A binder for the DUF86 domain-containing protein from Aurantimicrobium faces a chemically mixed site: a helical surface where methionine and leucine lie among acidic, basic and small polar side chains. Covering such a surface displaces water, so the polar groups that become buried generally need new partners.

Target sequence: MSRTDEELVRDALNHLEMLKYHLTKGPFEDPTVSDAVNMRLAAALETISQTSTVLRDTYFSDDWRHMKSMRNRISHGYSLLDLELVQGTIAEDVPHFELQLRKALRELST

Starting minibinder, 64 residues: NKEIKEIAKILRNEVRHELMIIDDQMDQLMRRGLDGGEEYRILKEKYAKLAVLFHKYKAIKDAQ

Structure prediction before any mutation:
């Protein structure tokens, strides 16, 4: 039974909230913190991948290509160089993803 | 200079996104056993050039 776009957006936002929560528990260099953060990032990106093409085109348009690539690489593991790419995604992309997801949720709920 | 650091941050983010895409393409080829071919070699060269740019923009952004 497939989930609606609204359900998927709520789930993705929940994953991002948990990602931020885990970052409050210690430095990213702590493997317990980074493992939890990476799991939540991958889960959020996977959840977004299950939304309709219309939703992704509306709210993520040019961003979706690199978002899909990040999801794929997290599922396959990362080297130390790739960890810097993940840290960049968290610092520079996640705030924007969250804003777009909240905008989508607001518009889907009305 | 704040303007230069902000421009470097934007450019670094654009390069980071391209590195992520190329890295995924290379990983897909490697998982198919195609990492000895011309397509992989071209991607590896592109990745290396962009990685140099990434580090240059990072250095500008992080400068005191």
């Amino acid at each position: 039974m497939s989930r609606t776009d609204e359900e998927l957006v709520r789930d993705a936002l929940n994953h991002l909230e948990m990602l931020k929560y885990h970052l409050t528990k210690g430095p990213f260099e702590d493997p317990t913190v980074s493992d939890a953060v990476n799991m939540r990032l991958a889960a959020a990106l996977e959840t977004i991948s299950q939304t309709s093409t219309v939703l992704r085109d509306t709210y993520f348009s040019d961003d979706w290509r690199h978002m899909k690539s990040m999801r794929n690489r997290i599922s396959h593991g990362y080297s130390l160089l790739d960890l810097e790419l993940v840290q960049g995604t968290i610092a520079e992309d996640v705030p924007h993803f969250e804003l777009q997801l909240r905008k989508a949720l607001r518009e889907l709920s009305t | 200079n704040k303007e230069i650091k902000e421009i470097a941050k934007i450019l670094r983010n654009e390069v980071r996104h391209e590195l992520m895409i190329i890295d995924d393409q290379m990983d897909q080829l490697m998982r198919r056993g195609l990492d000895g071919g011309e397509e992989y070699r071209i991607l590896k060269e592109k990745y290396a050039k962009l990685a140099v740019l990434f580090h240059k923009y990072k250095a500008i952004k992080d400068a005191q």

All structures here, and every gain, loss or unchanged result, are computed estimates rather than measurements. Each trial makes one or more replacements in the template, meaning the best binder so far, and is compared with it.

Trial 1. All told, the R16Y variant is predicted to bind far more weakly. In the template, R16 on the binder's first helix lies against target L85 and G88, hydrogen-bonds to T89 and the G88 backbone, and forms a salt bridge with D93. The variant has no reliable bound arrangement, probably because a rigid, neutral tyrosine cannot reproduce this network.

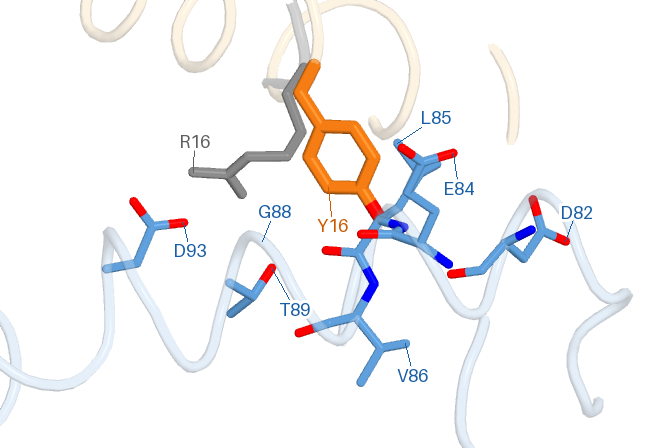
R16Y laid onto the template's pose near target L85, G88, T89 and D93, with the old side chain gray, the new one orange and target residues blue. Here and below, any dashes link polar atoms that lie close in one sampled model; some don't hold up in repeat predictions, and the text doesn't count them.

Trial 2. Checked in silico, D23Y looks like a large downgrade. Binder D23, on the first helix, rests against target R73 and pairs with its charge, while also lying near the like-charged target D82. With tyrosine the complex cannot be modelled with confidence, perhaps because the ring has too little room.

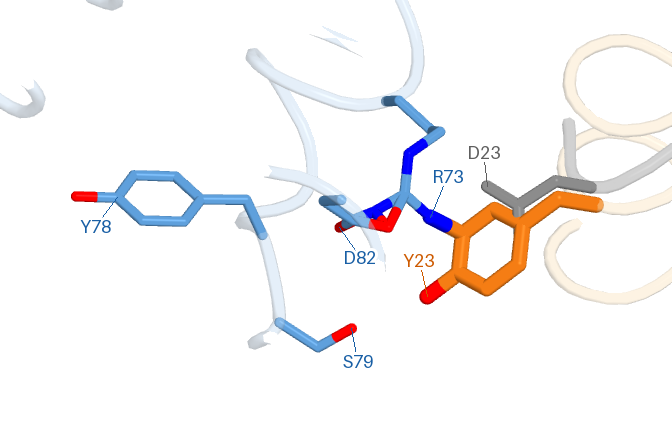
D23Y beside target R73, Y78, S79 and D82.

Trial 3. With M20A/Q25I in place, the binder plausibly binds much worse, by the computed estimate. Binder M20 sits against target H66, M70 and L85, whereas Q25, further along the first helix, has no consistent partner. The variant's placement is uncertain. Lost nonpolar contact at position 20 is a reasonable suspect, but the two replacements are not separated.

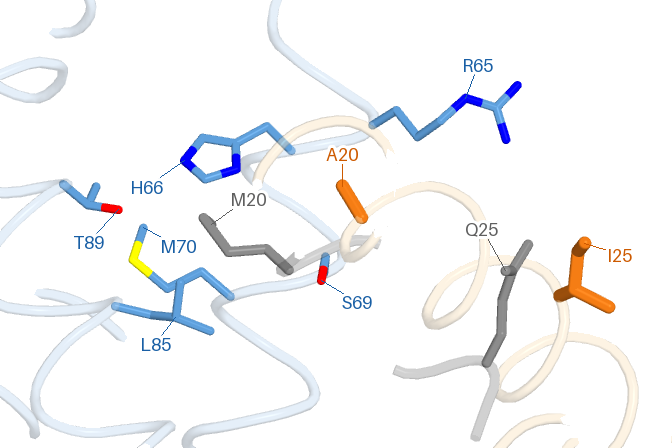
M20A/Q25I with target R65, H66, M70 and L85.

Trial 4. On trying M20I, binding rises sharply, per model. Isoleucine keeps the contacts with target M70 and L85 and exchanges H66 for S69, while binder H17 gains a hydrogen bond to target H66. A compact, branched side chain may fill this patch with less loss of freedom than flexible methionine. M20I is carried forward.

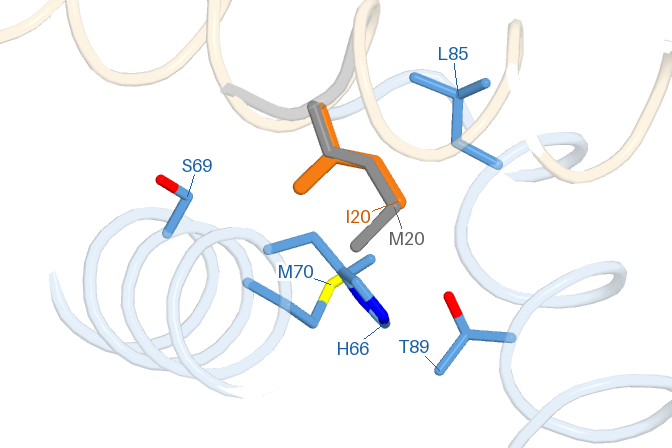
M20I among target H66, S69, M70 and L85.

Trial 5. With I21N in place, predicted binding falls steeply. Binder I21, on the first helix, leans on target R65 and H66; asparagine gives up both for a hydrogen bond to S69. That bond seems poor compensation, since even arginine and histidine offer surfaces that a hydrocarbon side chain can usefully cover.

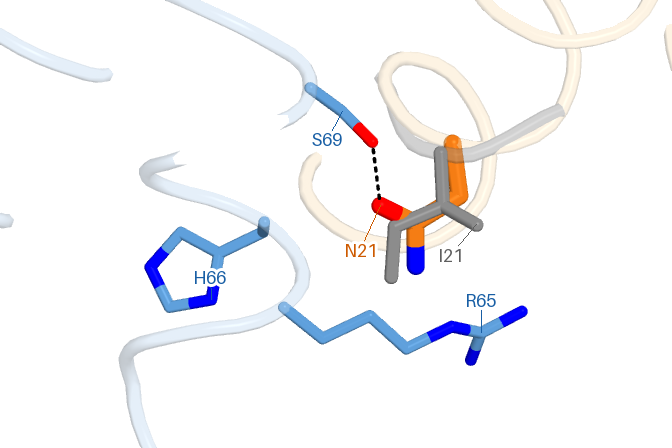
I21N near target R65, H66 and S69.

Trial 6. Overall, the K9H variant is expected to bind about as well as the template. Early in the first helix, the salt bridge from binder K9 to target E92 becomes a histidine hydrogen bond. The glutamate apparently accepts either partner, and the template keeps K9.

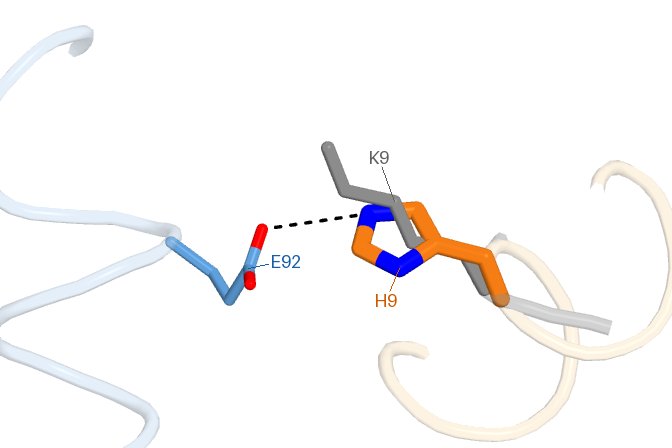
K9H opposite target E92.

Trial 7. In silico, R12A/I20K looks like a severe downgrade. Binder R12, paired with target E92 in the starting design, has no stable contact in this template, while I20 meets target S69, M70 and L85. No dependable complex emerges. Burying a lysine charge against methionine and leucine is probably costly, although R12A may contribute.

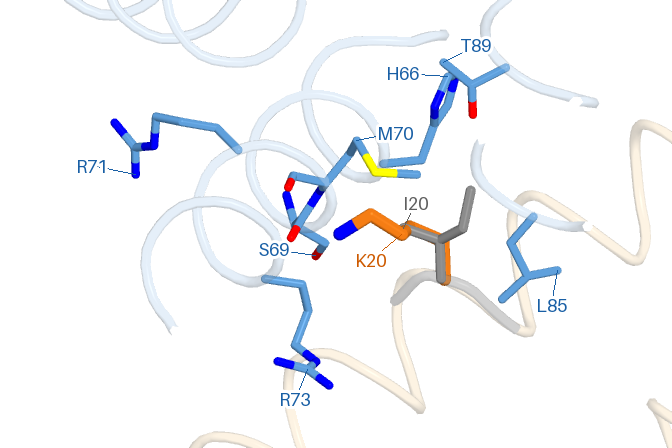
I20K laid onto the template's pose near target S69, M70, R73 and L85.

Trial 8. With R16K, the modelled binder holds the target far less well and has no clear docking position. Lysine retains the positive charge but lacks arginine's reach and its flat, hydrogen-bonding guanidinium group. Charge alone therefore seems insufficient to engage target T89 and D93 together.

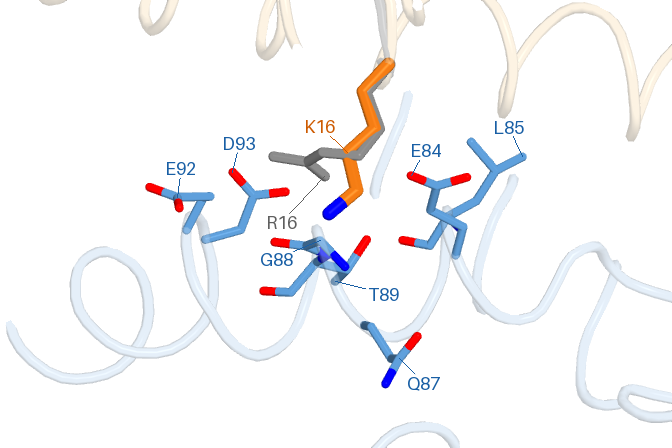
R16K laid onto the template's pose near target L85, G88, T89 and D93.

Trial 9. On trying D23G, computed binding rises. Glycine only grazes target R73, so the salt bridge from this position disappears. Binder D27 also loses its packing against R73 and its hydrogen bond to target H76, while F54 on the binder's second helix gains contact with target L85. These contacts do not readily explain the gain; taken with D23Y, it suggests that small size matters more here than charge pairing. D23G joins M20I in the template.

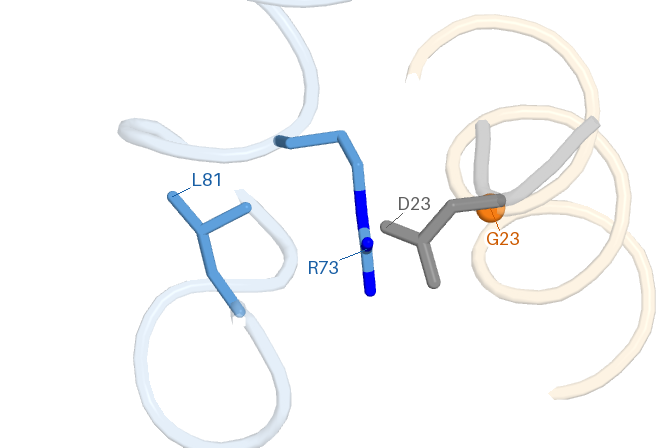
D23G beside target R73 and L81.

Trial 10. With Q25H in place, predicted binding stays about level. Binder Q25 merely brushes target R65, and histidine finds no lasting partner, as might be expected at the margin of the interface. The template is unchanged.

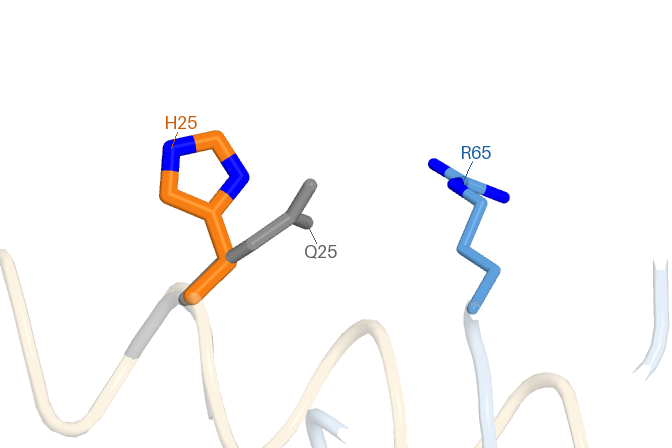
Q25H near target R65.

Trial 11. All told, the I21L variant is predicted to bind more weakly. Leucine touches the same target residues, R65 and H66, so the contacts alone do not account for the decline. Isoleucine branches closer to the backbone, and that shape may fit this surface better.

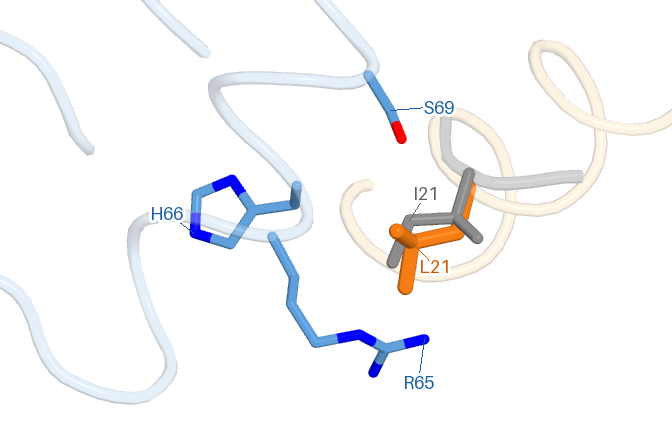
I21L with target R65, H66 and S69.

Trial 12. Checked computationally, R16H/I21Q looks like a major downgrade, with no trustworthy bound structure. Histidine is probably too short to replace arginine at target T89 and D93, and glutamine brings an amide where isoleucine covers target R65 and H66. Both positions are sensitive in earlier trials, so either or both could be responsible.

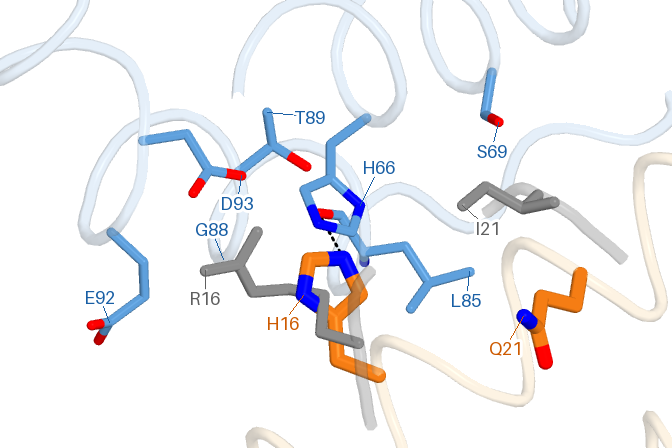
R16H/I21Q with target H66, S69, L85, T89 and D93.

Trial 13. Carrying K9H/R32Q, the binder plausibly binds much the same, according to the model. H9 hydrogen-bonds to target E92 and rests against it, in place of the lysine salt bridge. Binder position 32, at the far end of the first helix, makes no persistent contact as either residue. The template stays as it is.

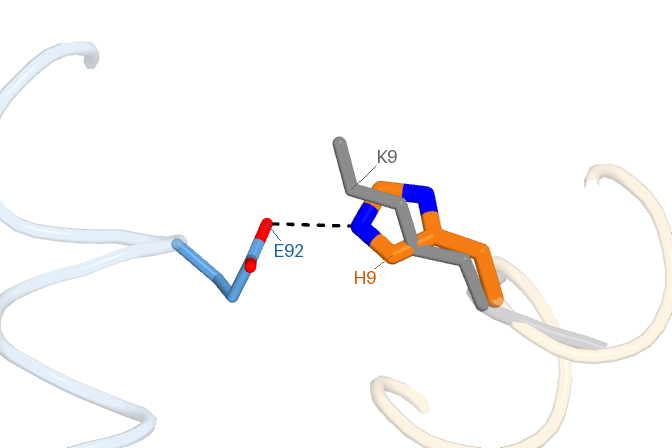
K9H next to target E92.

Trial 14. On trying K9H/R12Y, binding rises, per model. H9 again trades the salt bridge for a hydrogen bond and close contact with target E92. Where binder R12 only skims target E84, Y12 lies against E92. Binder N13 gains a hydrogen bond to E92 as well, and H55 on the second helix gains one to E84. Surrounding E92 with rings and hydrogen-bond donors may suit both its carbon chain and its carboxylate. K9H is neutral in earlier trials, but R12Y is never tested alone, so the gain belongs to the pair. Both enter the template.

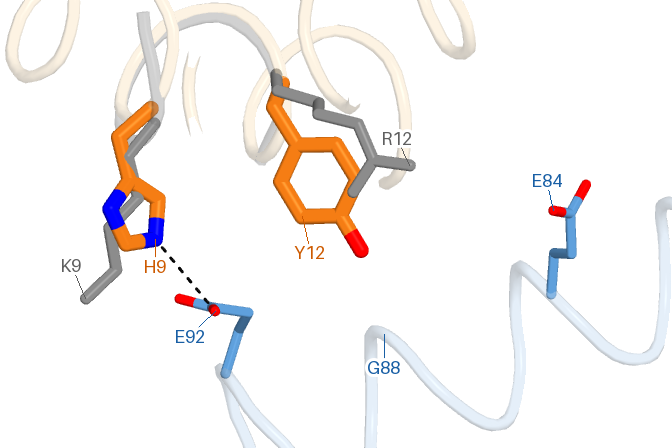
K9H/R12Y with target E84, G88 and E92.

Trial 15. With M30K/A51K in place, computed binding holds roughly steady. On the first helix, K30 just reaches target L80, where M30 has no regular contact. On the second, A51 lightly touches target L81, whereas K51 forms salt bridges with D82 and E84. Such ion pairs may only repay the cost of taking charges out of water. Neither replacement is kept.

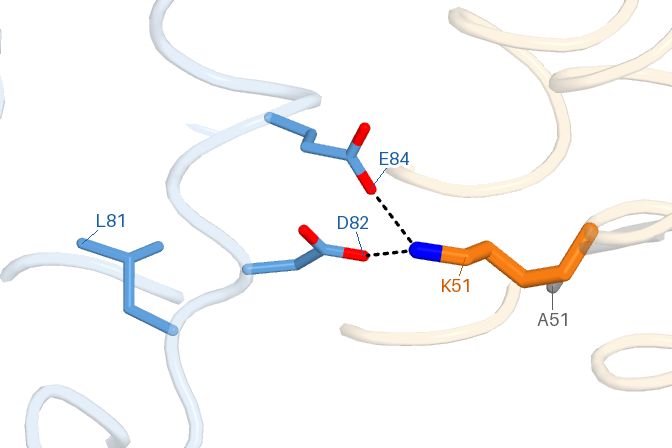
A51K near target L81, D82 and E84.

Trial 16. Overall, the E14I/R16M variant is expected to bind far more weakly, and its position on the target is unresolved. Binder E14, on the first helix, has no steady partner, while R16 now touches target L85, G88 and E92 and still bonds to T89 and D93. Losing the arginine seems the likelier cause, though this pair cannot establish that.

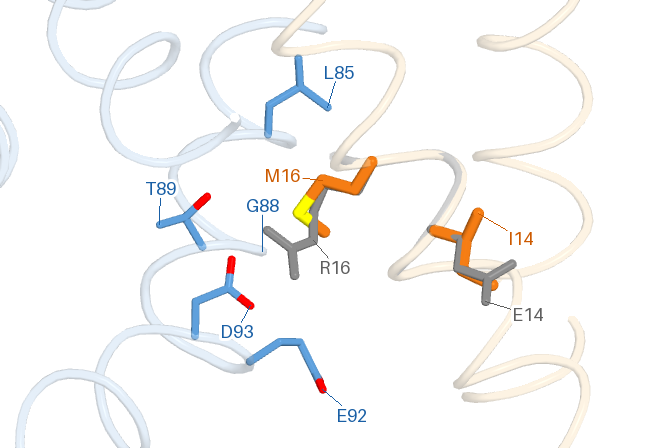
E14I/R16M laid onto the template's pose near target L85, T89, E92 and D93.

Trial 17. In silico, R16M alone also looks like a large downgrade, again without a reliable complex. This replacement is thus enough to cause such a loss without E14I. Methionine could plausibly lie along target L85, but it cannot donate a hydrogen bond to T89 or pair with the charge of D93.

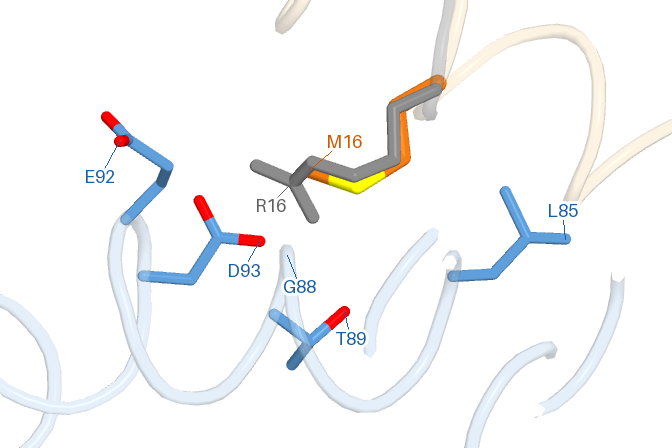
R16M laid onto the template's pose near target L85, G88, T89 and D93.

Trial 18. With R16N, the binder is predicted to bind much worse and cannot be placed with confidence. Asparagine can donate hydrogen bonds, but it is neutral and probably too short to reach target T89 and D93. Together, the replacements at this position suggest that length, charge and hydrogen-bond geometry are needed at once.

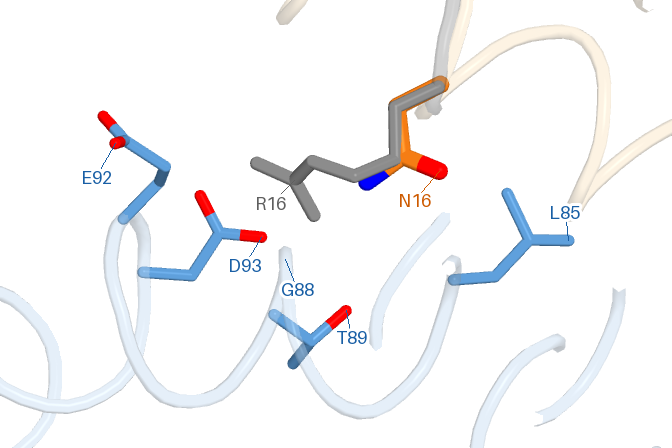
R16N laid onto the template's pose near target L85, T89, E92 and D93.

The best design overall is that of trial 14, carrying K9H/R12Y/M20I/D23G. It is predicted to bind far better than the start, and its interface is modelled with confidence.

Final sequence: NKEIKEIAHILYNEVRHELIIIGDQMDQLMRRGLDGGEEYRILKEKYAKLAVLFHKYKAIKDAQ

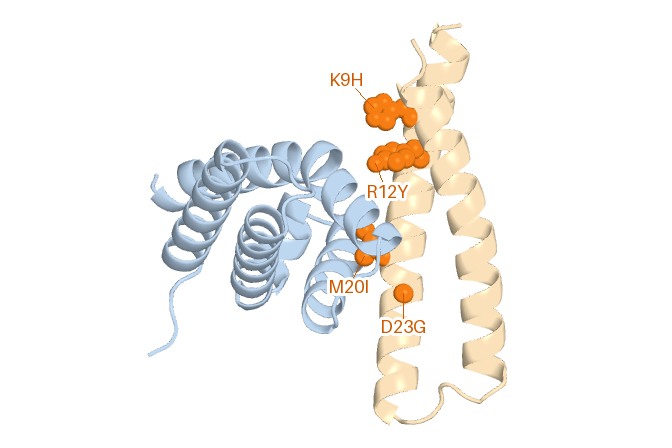
The whole final complex, with the target pale blue, the binder pale orange and the side chains that differ from the start as orange spheres.

The predictions favor a binder whose first helix carries the interface through R16, I20 and I21. Arginine at 16 lies across target L85 and G88 and engages T89 and D93. Isoleucine is preferred to methionine at 20, against target S69, M70 and L85, and to leucine or asparagine at 21, against target R65 and H66. Glycine is the best residue tried at binder position 23, and the H9/Y12 pair is favored around target E92, alongside binder N13.

Other modelled contacts are not tested by replacement. Binder H17 hydrogen-bonds to target H66 and D93, and binder D24, D27 and R31 meet the polar stretch of target S69, N72, R73 and H76. Binder L19 and the second-helix residues Y47, F54 and H55 cover target L81, E84 and L85.

The predictions argue against replacing R16, even with lysine, against a polar residue at 21 and against a bulky ring at 23. Alanine and lysine at 20 also look unfavorable, though each appears only in a paired trial. Extra salt bridges at the edge bring no evident predicted gain, so close fit and a complete set of partners for the arginine appear to matter more than additional charge pairs.